Designing an antibody against a Corynebacterium transporter

An aspartate on an exposed helix lay at the heart of this site, met by two arginines and two tyrosines of the starting antibody. It belonged to our target, a Corynebacterium transporter, or possibly one domain of it. Every structure and binding outcome here was computed rather than measured.

The target sequence was: MTKNYNISGQSSEVAVDSLIDEVRLVEGTFDVTVEPNEGRMTVSGENFTDADIVAAAEHAGFTILSPDTP

The starting antibody Fv was: VH: QVQLVESGGGVVRPGRSLRLSCAASGFTISDFRMNWVRQAPGKGLEWVAYIRRFGDEGYYRDSVKGRFTISRDDSKNTLYLQMNSLRTEDTAVYYCARGSRVPSPSGRVFYDFDVWGLGTTVTVSS VL: DIVMTQSPLSLSVTPGEPASISCRSSQSVQDLNGNNYLDWYLQKPGHSPQLLIYLASNRASGVPDRFSGSGSGTEYTLKISRVEAEDVGVYYCMQLFELPFTFGQGTKLEIK

Predicted starting complex, target first:
């Protein structure tokens, strides 16, 4: 499955890289892409939850503003 | 028993290449963001590059972009720095450093350099 | 690039007396949540660097409590409450707020 998230946080290369790494630690995630200037993150995988993604983003200093509705 | 050991340094002329290795023991290198940091003779520390934990993408200081490539081989538990088109200003002791995932009291995670290698010396001279 | 400026660059201290090292950044290394992306490292003579303080104020594992860090934004301080002979070396601050990560020039601590 693929889910999109609206995100807020620091847009530097290292901050975005940390966000990707923290989300990739969530069980079931296969791929993460971030568009920092557009405030979007796309997560592909199986059996991950919005709550897990919200927590991972917060570990990296990002806030999920709202998950996109499927 | 956590240890990083660099090798592959030497004396070369400008324009030549060297490949540095950083062998890890006591931990799995693919669990961490890994860095190279260098120190010119009698000078301070200078960050060179890191490789992300997931994937193979490297990030570099501007003075080495296009000349240096950071990589790792998870089967050998080893970090590499391929240094091409070497210049005299690349002369330094090169350290590898582990970027550990360290939570703050607020739960925010940071990647501080908690384990450093012993260093390997690169000398670029005419 | 964020420039990190240390002061003093050299410090000579009588054993048992306090020492203080400042680190100033050319722009804030504090995020919107108040996290200070500032580390302190010690490089003892003939050795590789070691982490002392992370996030401006947290001691790394095994670091004695005579070391403390403080600061926010652009100004940070490392304090040693009572200097011991084993504290000799060069102290570096480093920001990890944005790439490239940058170190201060170093502060050499010596014993009188």
């Amino acid at each position: 499955m693929t889910k999109n998230y609206n995100i807020s946080g620091q847009s530097s290369e290292v901050a975005v890289d940390s966000l990707i790494d923290e989300v990739r630690l969530v069980e079931g995630t296969f791929d993460v892409t971030v568009e920092p200037n557009e405030g979007r993150m796309t997560v592909s995988g199986e059996n991950f939850t919005d709550a897990d993604i919200v927590a991972a983003a917060e570990h990296a200093g990002f806030t999920i503003l709202s998950p996109d509705t499927p | 028993q956590v240890q990083l050991v660099e090798s592959g340094g030497g004396v070369v002329r400008p324009g030549r290449s060297l490949r540095l290795s950083c062998a890890a023991s006591g931990f799995t290198i693919s669990d961490f963001r890994m860095n190279w940091v260098r120190q010119a003779p009698g000078k301070g520390l200078e960050w060179v590059a890191y490789i992300r934990r997931f994937g193979d993408e490297g990030y570099y200081r501007d003075s080495v972009k296009g000349r240096f490539t950071i990589s790792r081989d998870d089967s050998k538990n080893t970090l590499y720095l391929q240094m091409n088109s070497l210049r005299t200003e690349d002369t330094a002791v090169y350290y590898c450093a582990r970027g550990s995932r360290v939570p703050s009291p607020s739960g925010r995670v940071f990647y501080d350099f908690d384990v450093w290698g012993l260093g390997t010396t690169v000398t670029v001279s005419s | 690039d964020i420039v990190m400026t240390q002061s003093p660059l050299s410090l000579s201290v009588t054993p048992g007396e306090p020492a203080s090292i400042s680190c100033r950044s050319s722009q804030s290394v504090q995020d919107l949540n108040g996290n200070n992306y500032l580390d302190w490292y010690l490089q003892k003579p003939g050795h590789s660097p070691q982490l002392l303080i992370y996030l401006a104020s947290n001691r790394a594992s095994g670091v004695p409590d005579r070391f403390s860090g403080s600061g926010s934004g652009t100004e940070y301080t490392l304090k040693i409450s009572r200097v011991e002979a084993e504290d000799v070396g060069v102290y570096y601050c480093m920001q990890l707020f944005e790439l490239p990560f940058t170190f201060g020039q170093g502060t050499k601590l010596e014993i009188k």

I use HC and LC for the antibody's heavy and light chains, each numbered sequentially. Those four residues around target D17 were HC R33, R52, Y50 and Y59. Further along the helix, target E22 met HC R101, V109 and Y111, while the light chain covered target Q10, E13 and V14. This antibody was our first lead.

The first design combined HC R33Y, Y50R, R101K and Y111F. By the model's reckoning, it was a far weaker binder than the current lead. HC R33 had formed salt bridges with target D17 and D21, and HC R101 with E22, while the tyrosines had hydrogen-bonded to D17 and E22. No reliable pose emerged, so I can only infer that this polar network was too heavily disturbed.

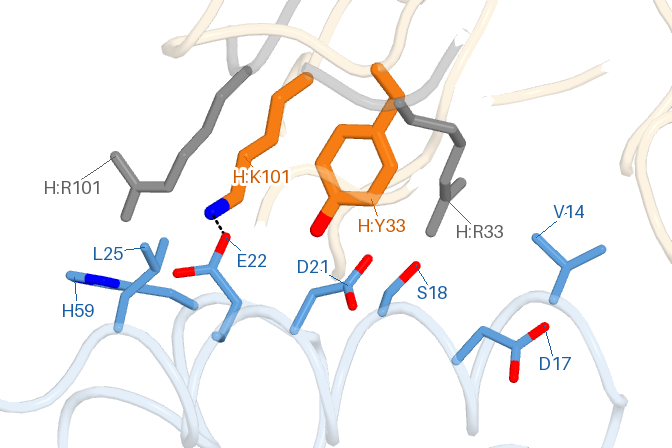
HC R33Y and R101K near target D17, D21 and E22, with old side chains gray, new ones orange and target residues blue. The close-ups each come from a single predicted structure, whose polar contacts are dashed; the description keeps to bonds found in a majority of the models.

Next came HC Y59W and R101L with LC F101Y. As a result, much of the predicted affinity was lost. Tryptophan lacked tyrosine's hydroxyl for bonding to target D17, leucine had no charge for E22, and LC F101 had rested against target V14. The model could not place this variant with confidence, leaving the cause open.

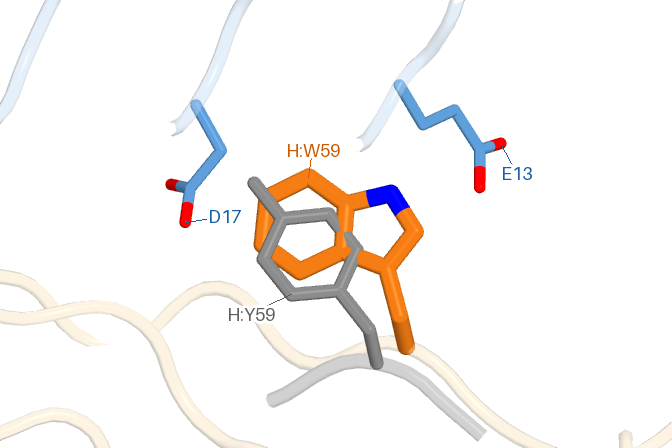
HC Y59W beside target E13 and D17.

HC Y50D with R53G was predicted to disfavor complex formation, and strongly. The tyrosine had contacted target V14 and D17, and the arginine had leaned on L25. There was no trustworthy pose to inspect, but an aspartate facing target D17 would plausibly be repelled.

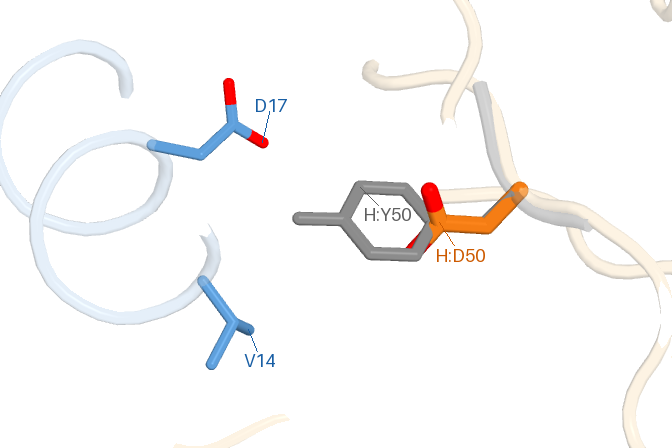
HC Y50D, laid onto the earlier pose, beside target V14 and D17.

The design with HC I29L, E57S and R108T was expected to bind about as well as the current lead, which stayed. Only HC R108 had steadily touched the target, lying along H59, A60 and G61 and bonding to the A60 backbone. Threonine merely grazed that stretch, suggesting that arginine's reach was dispensable.

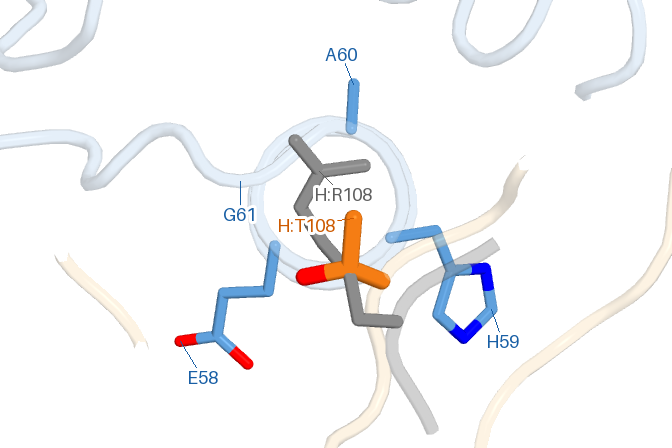
HC R108T beside target E58 through G61.

Together, HC R108Q and LC Q30V enhanced predicted affinity, and this design became the current lead. Glutamine still lay against target A60 and G61, while valine only brushed Q10. LC N33 gained a hydrogen bond to the target G61 backbone, and LC D31 and L32 settled against target Q10 and G9 as LC F97 lost its packing on Q10. Perhaps the pair let the first light-chain loop sit closer.

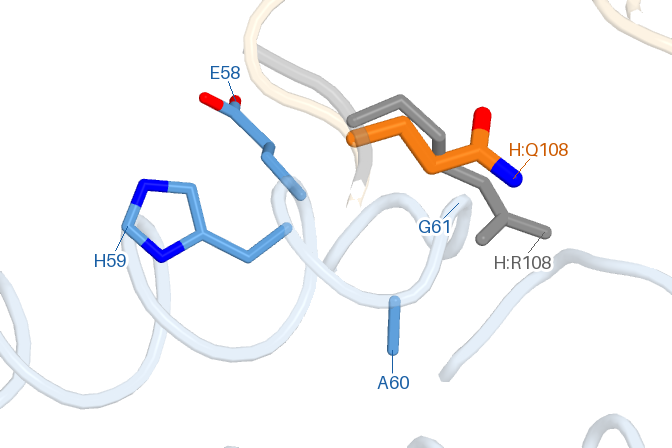
HC R108Q beside target E58 through G61.

The design with HC R33K, Y59N and Y111R plus LC L32Y showed far poorer modelled binding. Lysine kept the hydrogen bond to target S18 but lost the D17 salt bridge, and asparagine scarcely reached D17. HC R111 gave up the bond to target E22, and LC Y32 kept target G9 but lost Q10. I suspect the loosened hold on both acids mattered.

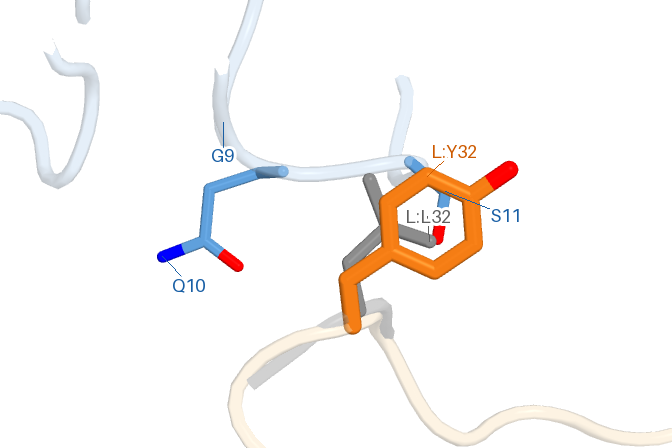
LC L32Y beside target G9, Q10 and S11, with the old binder laid onto the new pose.

With HC T28S and D112V plus LC L96S, the model reckoned the antibody a stronger binder, and all three were carried forward. Neither heavy-chain position had steady target contact before or after, and serine skimmed target V14 just as leucine had. HC R101 even lost its packing on target E22. The contacts did not explain this gain.

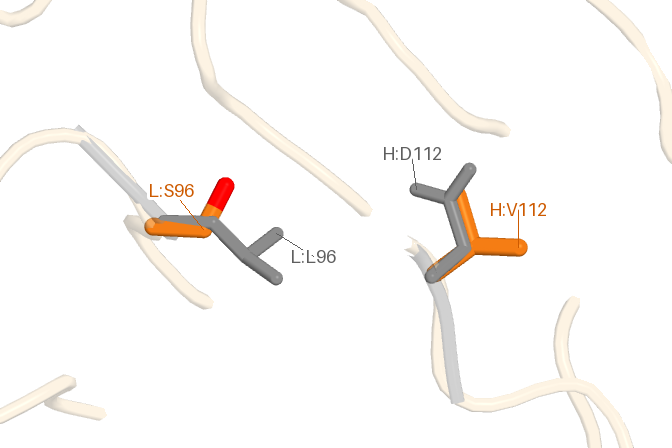
LC L96S and HC D112V, with no target residue close enough to draw.

As a result of HC I29V with LC Y37V, N58T and F101L, predicted affinity was gained, giving us a new lead. The first three made no lasting target contact. At LC 101, leucine only grazed target V14, where phenylalanine had packed. However, LC L99 now reached V14 and HC R52 reached target D21, while LC D31 eased off target Q10. A small resettling may have helped.

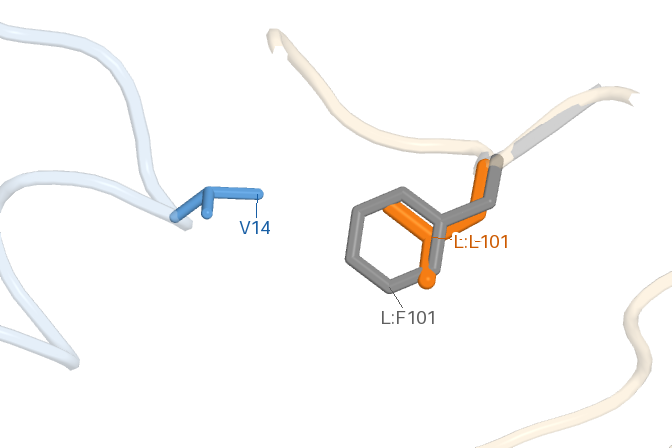
LC F101L beside target V14.

HC D56N, E57A and Y111N were predicted to leave complex formation unaffected, and were not kept. The two acidic positions stayed clear of the target. HC Y111 by now only brushed target S18, D21 and E22, so asparagine, with no steady contact, presumably gave up little. The backbone bond from HC R53 to target D21 also disappeared.

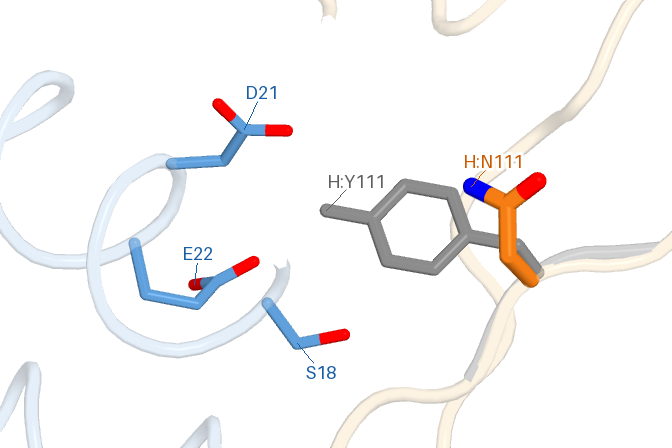
HC Y111N near target S18, D21 and E22.

The design with LC D31Y and L101I was predicted to bind less avidly than the current lead. Tyrosine pressed against target Q10, which aspartate had hardly touched, but LC L32 lost its packing on target G9 and Q10. Isoleucine lost the faint contact with target V14, and HC V109 shifted its packing from target E22 to H59. The new ring may have displaced a useful neighbor.

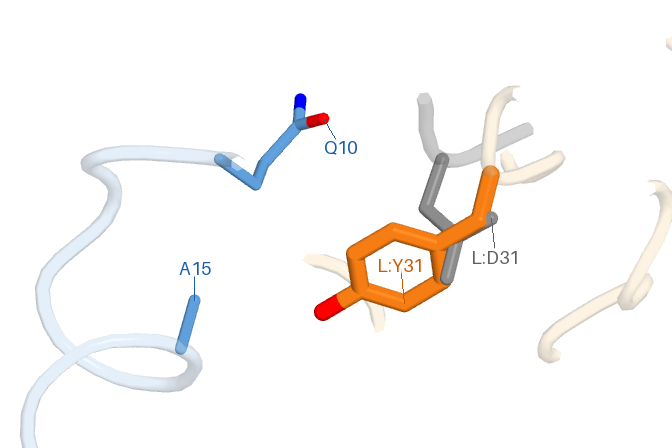
LC D31Y near target Q10 and A15.

HC Q108R with LC N35H and V37L reduced computed affinity. Neither light-chain position engaged the target. Arginine kept glutamine's contacts and added hydrogen bonds to target Q10 and the A60 backbone, yet LC N33 lost its bond to target G61, and HC V109 its packing on target E22. Extra contacts at one position apparently came at a cost elsewhere.

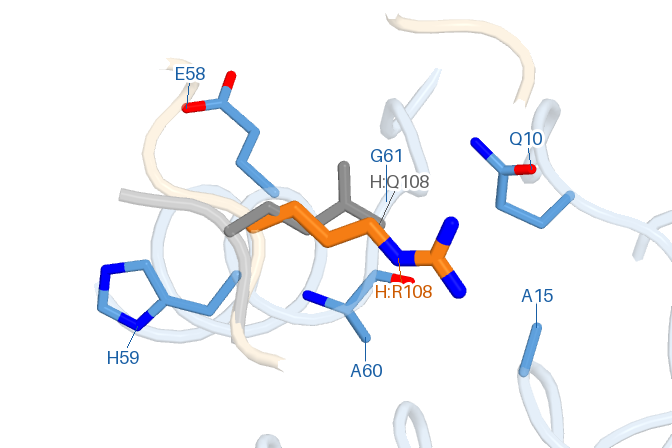
HC Q108R near target Q10, A60 and G61.

The design with HC D56N, E57A and F113M showed essentially unchanged predicted binding, so the lead stood. None of these positions had steady target contact in either form. HC V109 and Y111 gained packing on target H59 and S18, respectively, without evident benefit.

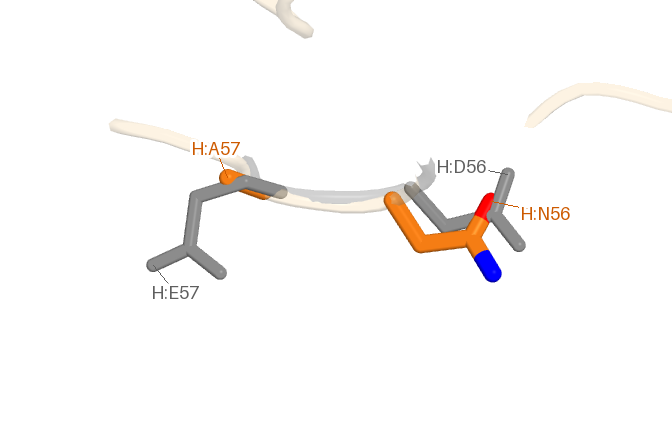
HC D56N and E57A, with no target residue close enough to draw.

By the model's reckoning, HC F32Y, E57A and Y111N gave about as good a binder as the current lead, which again stayed. The first two remained out of contact, and asparagine dropped tyrosine's glancing touch on the helix. HC R53 traded its backbone bond to target D21 for packing on L25. Once more, HC Y111 looked dispensable in this background.

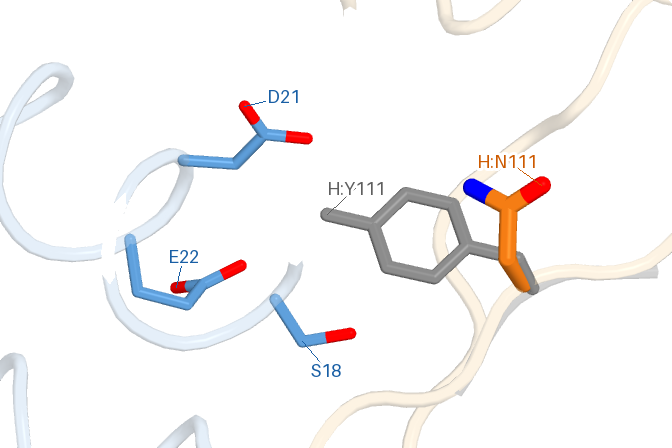
HC Y111N beside target S18, D21 and E22.

With HC S28T and Q108V plus LC S96L, modelled affinity fell. The two reversions left their own contacts unchanged, although they undid part of an earlier favorable set. Valine kept target G61 but lost A60. The bond from LC N33 to target G61 vanished too, perhaps outweighing a restored salt bridge from HC R33 to target D21.

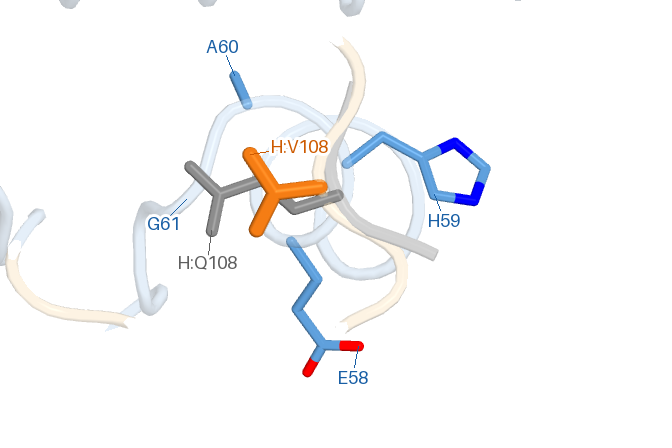
HC Q108V beside target E58 through G61.

HC R52V, R101V and Q108H with LC L32D were expected to disfavor complex formation by a wide margin. The valines gave up salt bridges to target D17 and E22, along with packing on I20, D21 and L25. Histidine kept only target G61, and aspartate held Q10 but lost G9. Removing two positive charges and adding a negative one probably suited this acidic surface poorly.

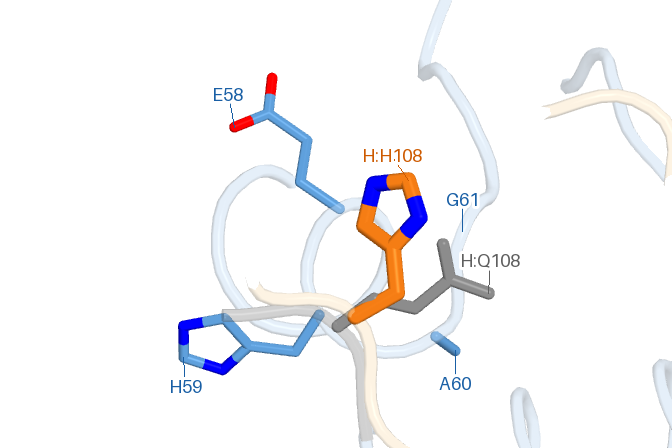
HC Q108H beside target E58 through G61.

The best design overall was therefore the eighth, predicted to bind far better than the start. It carried HC T28S, I29V, R108Q and D112V, with LC Q30V, Y37V, N58T, L96S and F101L.

Its sequence was: VH: QVQLVESGGGVVRPGRSLRLSCAASGFSVSDFRMNWVRQAPGKGLEWVAYIRRFGDEGYYRDSVKGRFTISRDDSKNTLYLQMNSLRTEDTAVYYCARGSRVPSPSGQVFYVFDVWGLGTTVTVSS VL: DIVMTQSPLSLSVTPGEPASISCRSSQSVVDLNGNNVLDWYLQKPGHSPQLLIYLASTRASGVPDRFSGSGSGTEYTLKISRVEAEDVGVYYCMQSFELPLTFGQGTKLEIK

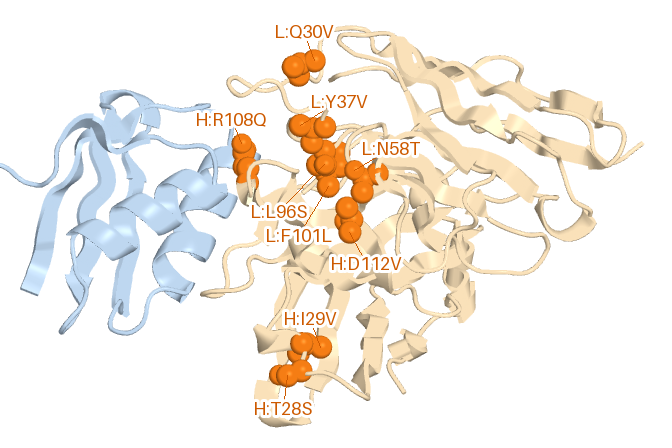
The whole final complex, with the target pale blue, the binder pale orange and side chains that differ from the start as orange spheres.

So what did this target want? The mutations always came in groups, so each lesson about a single position is an inference. The predictions favored arginines at HC 33 and 52 and hydrogen-bonding tyrosines at HC 50 and 59, all around target D17. They also favored keeping HC R101 opposite target E22, with HC V109 packed alongside. HC F54, never varied, laid its ring against target D21, R24 and L25.

At the edges, the predictions favored glutamine at HC 108 against target A60 and G61, LC N33 bonded to the G61 backbone, and nonpolar LC L32, F97 and L99 over target G9, Q10, E13 and V14. They argued against stripping the acidic helix of its arginine partners, facing it with new acids, or adding bulk that cost neighboring residues their contacts.